The binder covers a largely helical surface of an isochorismatase-like domain-containing protein from Lactococcus, where aromatic side chains lie among charged ones. All structures and outcomes here are computational predictions, not measurements, so experiments might show different effects on binding.

Target sequence: MTKALLVIDLQNGVGPLFEFEKIIQNINQRICEFREKAEPIIFIQHQSVGLAEGSEPWQFVSELAIKPDDIVIAKTQGNAFYKTELKQTLDNLGIDALEICGAQTEYCVDATVKAAYYAGYQISVTPNAFSTVDTQEFPASKINKFYWGMWSWLSESSPLV

Starting binder: RRSELLERYEEFLERAEEAIDILYRLRGENRDFEEFYDFFRDVLDRARDLYDRARDDGEDFDDEFERYLTAFRLMIDFAVDVEAIYEFKRRR

Structure prediction before any mutation:
């Protein structure tokens, strides 16, 4: 089994993320662990009207442990596979398992987790390494918990059971 | 206007009820689904109270309406996805 880490949309204009300091610390720790094992890491960078390529909001957050020669794949839709180089990149690397982290929980992370699952990848989500924006009637803490529960159920190897 | 907003809000309440029924029916599939149902039920109960006050007392609720609509969209999407995953898993 050959595994890659997929880091989704950790960009200045994506947020404010609930518990960002905790999330970015956990993401950077996992990045470090993948580098130590020489396992691939792929960074996804979203582009939209509010995240125009080259703009400050579009740039990765300064806290992210990304390096200049890391693989970066741009996307314009929630699903990181849709009309991107992601599938081809994973094929070229011989990847059959994905570990996924980043933002936003209920949008790009969820869309990409489900797309990877239905495409036949073994999937996992990095614990405590994903988040979203608070809303009054559905707090980010609840969104994170509920989606974690659903992804764990989706995967046959649930870390919550 | 006001009657149009109340009609839209009522439509979302109905869709949210259908969504919460999905979670209730599937609560045996995952230990967390009952907690999800309880949370969504609480949100829905508060939204119904708002609807009743807006309908009966003439209270202006535009800002609160938008907050509950945001929550309803996500609740519905979540429940529909749970059902789709359940059906996918059963057919395999």
């Amino acid at each position: 089994m050959t595994k890659a880490l997929l880091v989704i949309d950790l960009q200045n204009g994506v947020g404010p993320l609930f518990e960002f300091e905790k999330i970015i610390q956990n993401i950077n720790q996992r990045i470090c662990e993948f580098r130590e094992k020489a396992e691939p890491i792929i960074f996804i960078q979203h582009q939209s009207v509010g995240l125009a390529e080259g703009s400050e909001p579009w740039q990765f957050v300064s806290e992210l442990a990304i390096k200049p020669d890391d693989i970066v794949i741009a996307k314009t839709q929630g699903n990181a596979f849709y009309k991107t180089e992601l599938k081809q990149t994973l094929d070229n690397l011989g990847i059959d398992a994905l570990e996924i982290c980043g933002a936003q929980t209920e949008y790009c992370v969820d869309a990409t987790v489900k797309a990877a699952y239905y495409a036949g990848y073994q999937i996992s989500v990095t614990p405590n390494a994903f988040s979203t924006v608070d809303t009054q009637e559905f707090p980010a803490s609840k969104i994170n918990k509920f989606y974690w529960g659903m992804w764990s159920w989706l995967s046959e190897s649930s870390p919550l059971v | 206007r006001r009657s149009e907003l109340l009609e839209r809000y009522e439509e979302f309440l109905e869709r949210a009820e259908e969504a919460i029924d999905i979670l209730y029916r599937l609560r045996g599939e995952n230990r967390d689904f009952e907690e999800f149902y309880d949370f969504f039920r609480d949100v829905l109960d508060r939204a119904r109270d708002l609807y009743d006050r807006a309908r009966d007392d003439g209270e202006d609720f535009d800002d609160e309406f938008e907050r509950y609509l945001t929550a309803f969209r996500l609740m519905i999407d979540f429940a529909v996805d749970v059902e789709a995953i359940y059906e996918f898993k059963r057919r395999r």

The binder has 92 residues, and every residue numbered above 100 belongs to the target. Each variant is built from and compared with the parent, meaning the best design so far.

Q: N30, in a binder loop, hydrogen-bonds to the backbone of target G149 and rests against W153. What does N to A at position 30 do?

A: The modelled interface improves, and this variant becomes the parent. A30 keeps the W153 contact but gives up the hydrogen bond. That bond seems dispensable, though the contacts do not explain the gain.

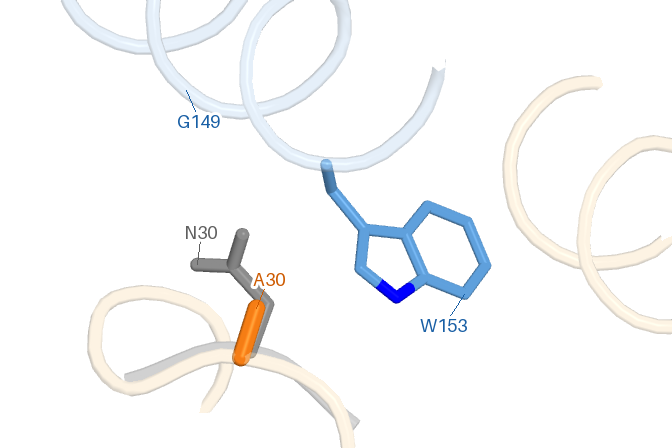
N to A at position 30 near target G149 and W153, with the old side chain gray, the new one orange and target residues blue. Each close-up shows one of several predicted models, with close polar atoms joined by dashes; the text goes by what most predictions agree on, which may be fewer bonds.

Q: Binder D32 has no lasting target contact, R46 forms a salt bridge with E137, and R67 hydrogen-bonds to Q136. What follows from D to V at position 32, R to K at position 46 and R to G at position 67?

A: The set is predicted to be harmless but no help, so the parent stays. V32 reaches F146 and G149, K46 loses the salt bridge, and G67 only grazes Q136 and E137. New nonpolar contact may offset the lost polar links, or those links may matter little.

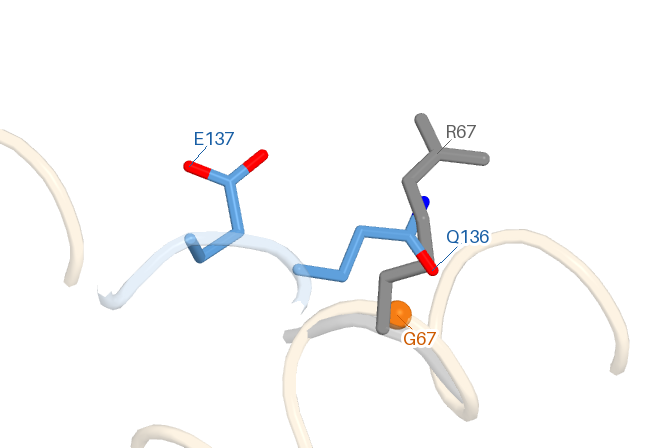
R to G at position 67, with target Q136 and E137.

Q: The parent's A30 touches target W153. How does A to Q at position 30 compare?

A: The two are about level by the score, and alanine stays. Q30 keeps the W153 contact and restores the hydrogen bond to G149, again suggesting that this bond decides little.

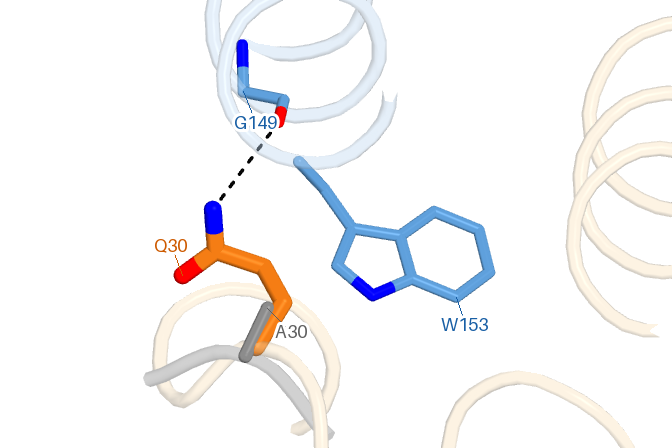
A to Q at position 30, with target G149 and W153.

Q: L74, in the binder's third helix, leans on target F138. What happens with L to A at position 74?

A: Computed binding goes down. A74 still touches F138, and binder M75 now meets it too, but a methyl group probably covers this hydrophobic spot less fully than leucine does.

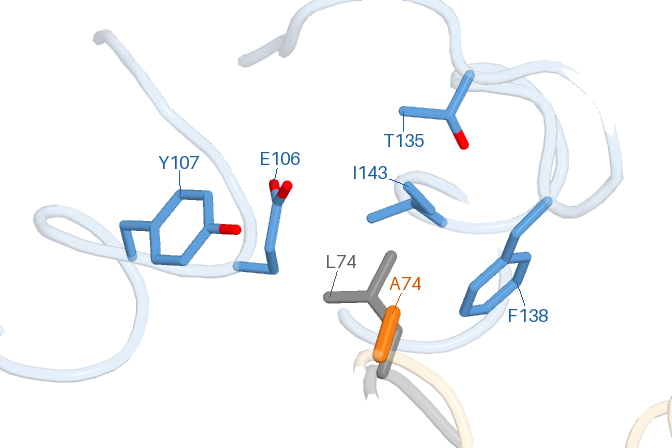
L to A at position 74, with target E106, Y107, T135, F138 and I143.

Q: D81, in the third helix, forms a salt bridge with target K114 while sitting near the like-charged D110. What about D to T at position 81?

A: The modelled interface deteriorates sharply. T81 hydrogen-bonds to K114 and touches M150, but the salt bridge is gone. This charged patch may need an ionic partner, which a short, neutral threonine cannot be.

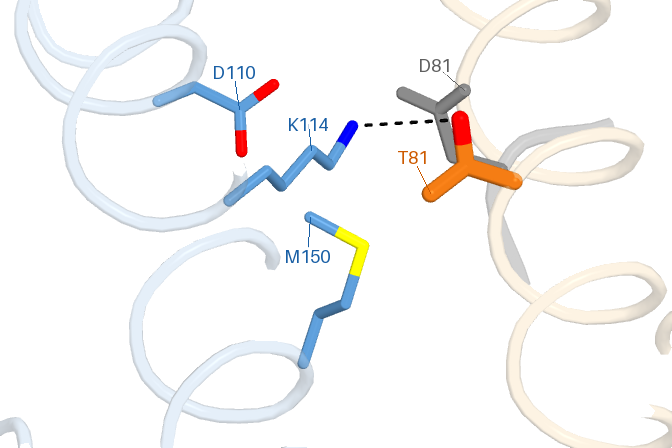
D to T at position 81, with target D110, K114 and M150.

Q: Binder A30 touches W153, V43 grazes E137, and V82 sits against M150 and W153. What comes of A to L at position 30, V to A at position 43 and V to A at position 82?

A: This variant is inferior by the score. L30 touches G149 and W153, but A43 has no lasting contact and A82 only brushes its partners. Binder R46 and R67 also lose their polar links. Thinner packing at position 82 is a plausible cause, though the mutations cannot be separated.

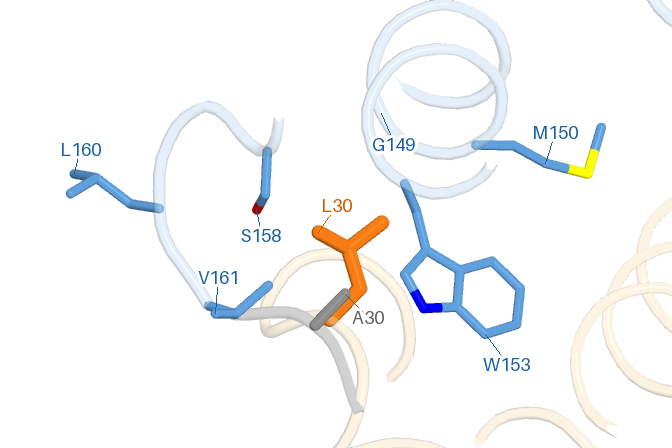
A to L at position 30, with target G149, M150, W153, S158, L160 and V161.

Q: With V82 of the third helix against target M150 and W153, what is the effect of V to W at position 82?

A: It is predicted to impair binding. W82 touches the same residues, but binder A30 and F33 lose W153, and R46 loses its salt bridge. The bulky ring probably crowds its neighbours away from the target tryptophan.

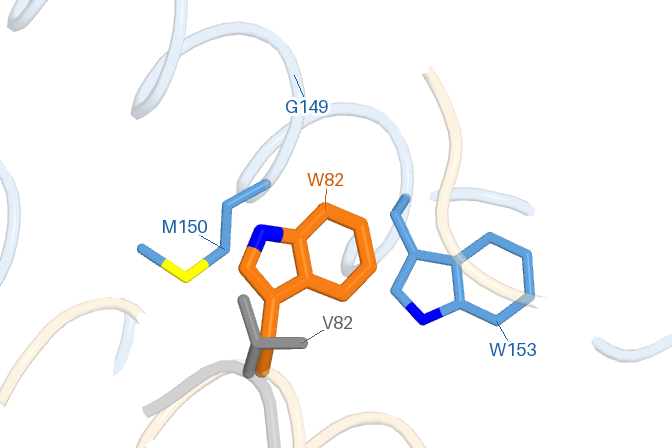
V to W at position 82, with target G149, M150 and W153.

Q: F40, in the binder's second helix, lies against target F138 and F146. How does F to D at position 40 fare?

A: Computed binding goes down steeply. D40 loses F138 and makes only glancing contact with F146. A short carboxylate is costly to shield from water and likely a poor match for these nonpolar rings.

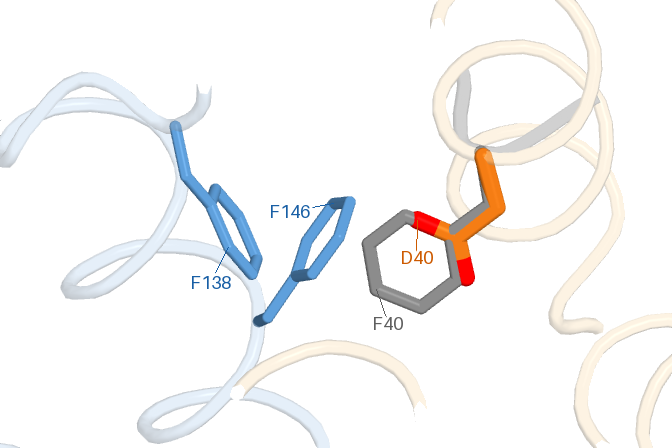
F to D at position 40, with target F138 and F146.

Q: F33, also in the second helix, rests on target W153. What does F to D at position 33 bring?

A: The mutation is predicted to be harmful. D33 makes no lasting target contact, binder E29 no longer lies against W153, and V82 loses M150. The phenyl ring probably helps hold together the packing around the tryptophan.

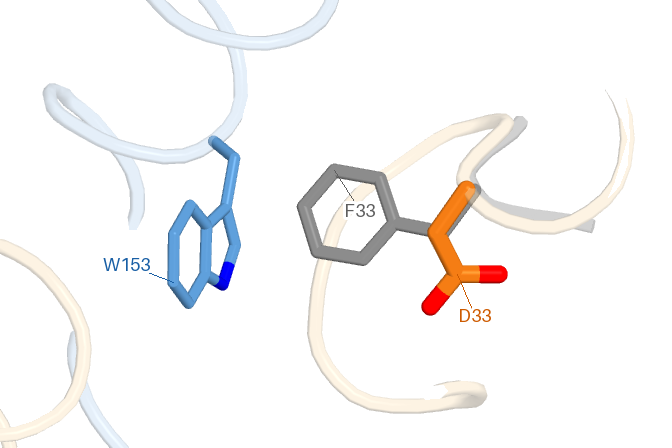
F to D at position 33, with target W153.

Q: Binder R67 hydrogen-bonds to Q136, L74 touches F138, and F78 lies against F146, Y147 and M150. What results from R to K at position 67, L to M at position 74 and F to V at position 78?

A: The variant is far inferior by the score. K67 only skims E137, M74 touches E106 and F138, and V78 loses M150. Binder F39 and F40 also part from F146. Shrinking the central ring at position 78 may loosen the hydrophobic cluster, but no variant tests it alone.

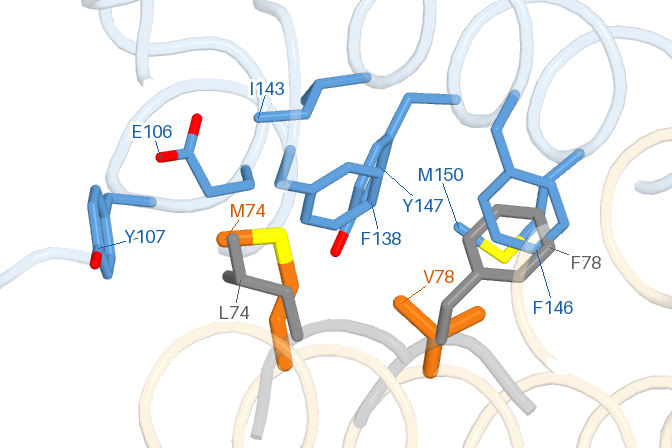
L to M at position 74 and F to V at position 78, with target residues including F138, F146, Y147 and M150.

Q: Binder A30 touches W153, F36 touches F146 and G149, and F39 touches F138, K142 and F146. What about A to P at position 30, F to V at position 36 and F to D at position 39?

A: Computed binding holds about steady, and the parent is kept. P30 retains W153 and V36 retains F146. D39 loses F138 but still touches F146 and forms a salt bridge with K142, while binder V43 gains F138. Having a target lysine within reach may let position 39 accept an acid where position 40 does not.

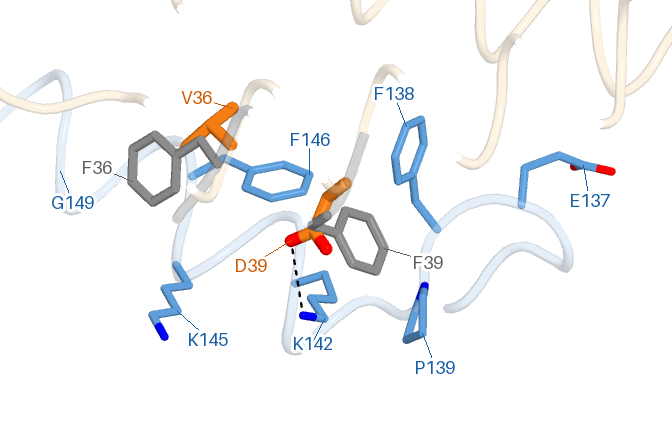
F to D at position 39 and F to V at position 36, with target residues including F138, K142 and F146.

Q: Returning to binder F40, which meets target F138 and F146, what does F to H at position 40 do?

A: The modelled interface deteriorates, though less than with aspartate. H40 touches both rings, so the contacts alone do not explain the drop. Histidine is flat but smaller and more polar than phenylalanine, which suggests that hydrophobicity matters here as well as shape.

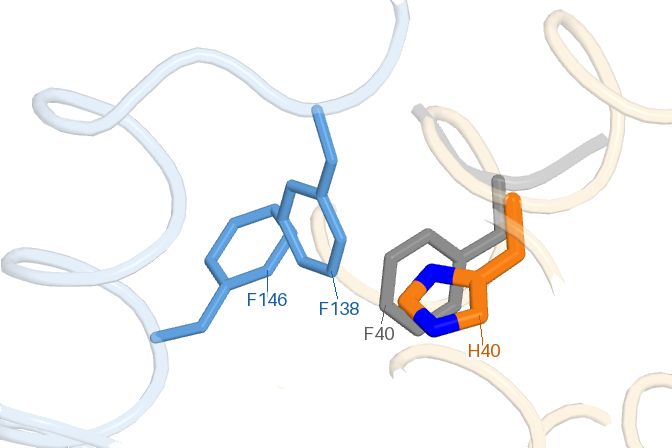
F to H at position 40, with target F138 and F146.

Q: M75, in the third helix, has no consistent target contact in the parent. What happens with M to V at position 75?

A: It is predicted to impair binding. V75 just brushes F138, while binder R46 loses E137 and R67 loses Q136. The effect may be indirect, since valine branches close to the backbone, suits helices less well and could shift the binder's own packing.

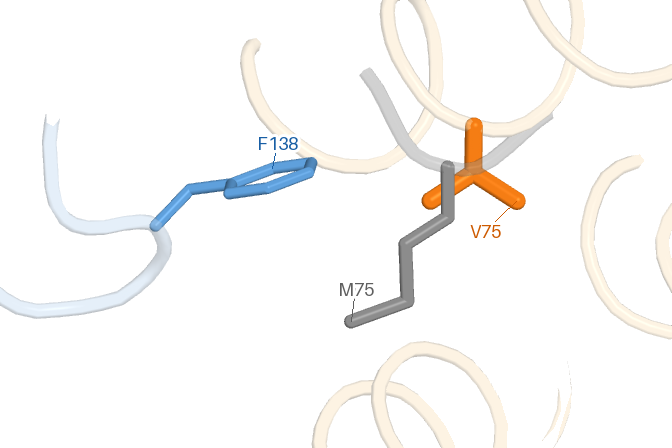
M to V at position 75, with target F138.

Q: Binder F36 touches F146 and G149, R67 hydrogen-bonds to Q136, and D81 pairs with K114 near D110. What follows from F to V at position 36, R to N at position 67 and D to R at position 81?

A: Computed binding goes up, and all three mutations pass into the new parent. V36 keeps F146, and N67 touches Q136 without the hydrogen bond. R81 forms a salt bridge with D110, hydrogen-bonds to Y147 and the E106 backbone, and touches M150, although it sits near the like-charged K114. Binder E35 also gains a salt bridge with K142. The long arginine's polar network is an appealing explanation, but its share is not isolated.

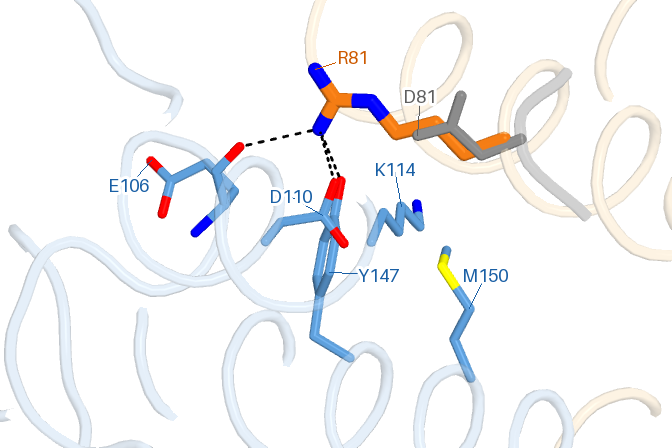
D to R at position 81, with target E106, D110, K114, Y147 and M150.

Q: Binder N67 touches Q136, T70 touches T135, and F78 lies against F146, Y147 and M150. How do N to D at position 67, T to I at position 70 and F to Y at position 78 compare?

A: The modelled interface is about as good as before, so the parent stands. Each new residue keeps its partners, and Y78 adds a hydrogen bond to the F146 backbone, while binder R73 loses its bond to Y107. Retaining a ring at position 78 probably preserves the packing.

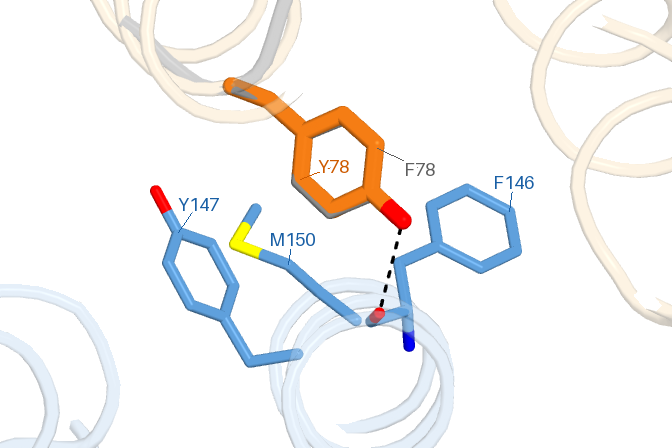
F to Y at position 78, with target F146, Y147 and M150.

Q: Binder L74 touches E106 and F138, V82 touches W153, and I85 lies against M150, W153 and L154. What comes of L to K at position 74, V to I at position 82 and I to P at position 85?

A: The set is predicted to be very harmful. The model cannot place this variant reliably, so its contacts are unknown. Proline may disrupt the third helix, and lysine brings charge to a hydrophobic spot, but neither can be singled out.

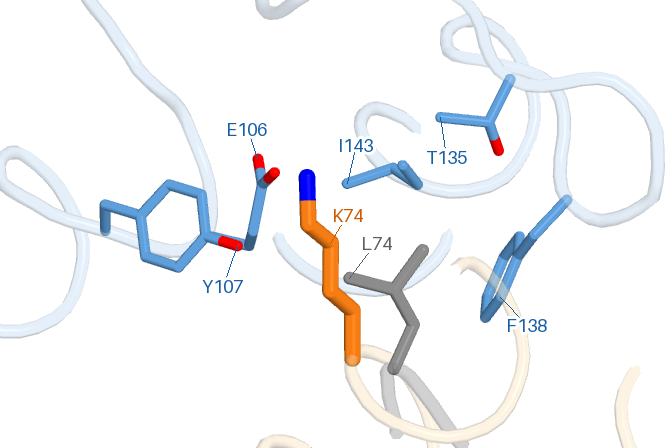
L to K at position 74, laid onto the parent's pose, with target E106, Y107, T135, F138 and I143.

Q: Binder E29, in the first helix, touches W153 and makes a backbone hydrogen bond to it, R46 pairs with E137, and L74 touches E106 and F138. What about E to T at position 29, R to Y at position 46 and L to M at position 74?

A: Computed binding goes down a long way, and the variant's position on the target is too uncertain to read contacts from. Methionine at position 74 also appears in an earlier variant with a large drop, which raises suspicion, but it has company both times.

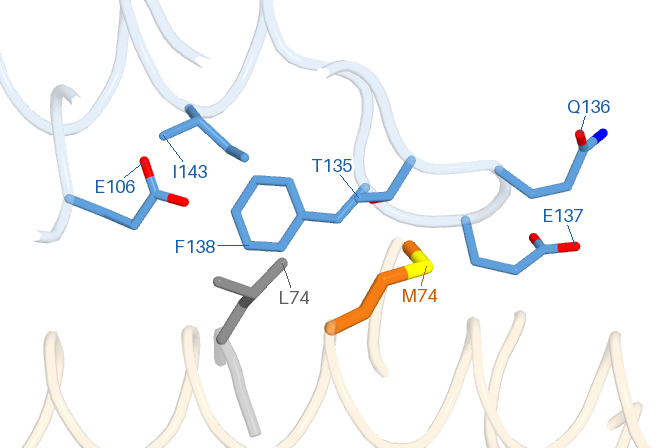
L to M at position 74, laid onto the parent's pose, with target residues including E106, F138 and I143.

The best design overall carries N to A at position 30, F to V at position 36, R to N at position 67 and D to R at position 81. It is superior to the start by the score, and its interface is predicted with confidence.

Final binder: RRSELLERYEEFLERAEEAIDILYRLRGEARDFEEVYDFFRDVLDRARDLYDRARDDGEDFDDEFENYLTAFRLMIDFAVRVEAIYEFKRRR

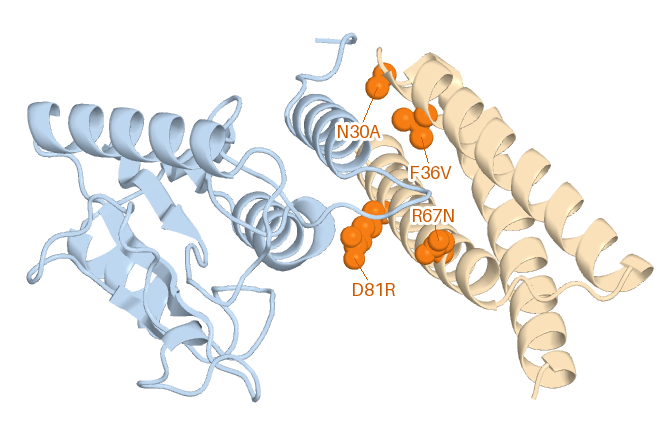
The whole final complex, with the target pale blue, the binder pale orange and the side chains that differ from the start as orange spheres.

For this target, the predictions favor hydrophobic cover from the binder's second and third helices over F138, F146, M150 and W153. Single mutations support phenylalanine at binder positions 33 and 40, leucine at 74, a compact valine at 82 and methionine at 75. Grouped mutations suggest keeping an aromatic ring at 78, while I85, Y86 and K89 help surround W153 in the model.

At binder position 81, the predictions favor a charged side chain that can pair with target D110 or K114, and the best design has arginine. Alanine or glutamine suits position 30, and positions 36, 39 and 67 appear more forgiving, though they change only in groups.

The predictions argue against aspartate at binder positions 33 and 40, histidine at 40, alanine at 74, valine at 75, threonine at 81 and tryptophan at 82. Proline at 85, valine at 78, and lysine or methionine at 74 are suspect on less direct evidence. An added hydrogen bond does not by itself promise better computed binding.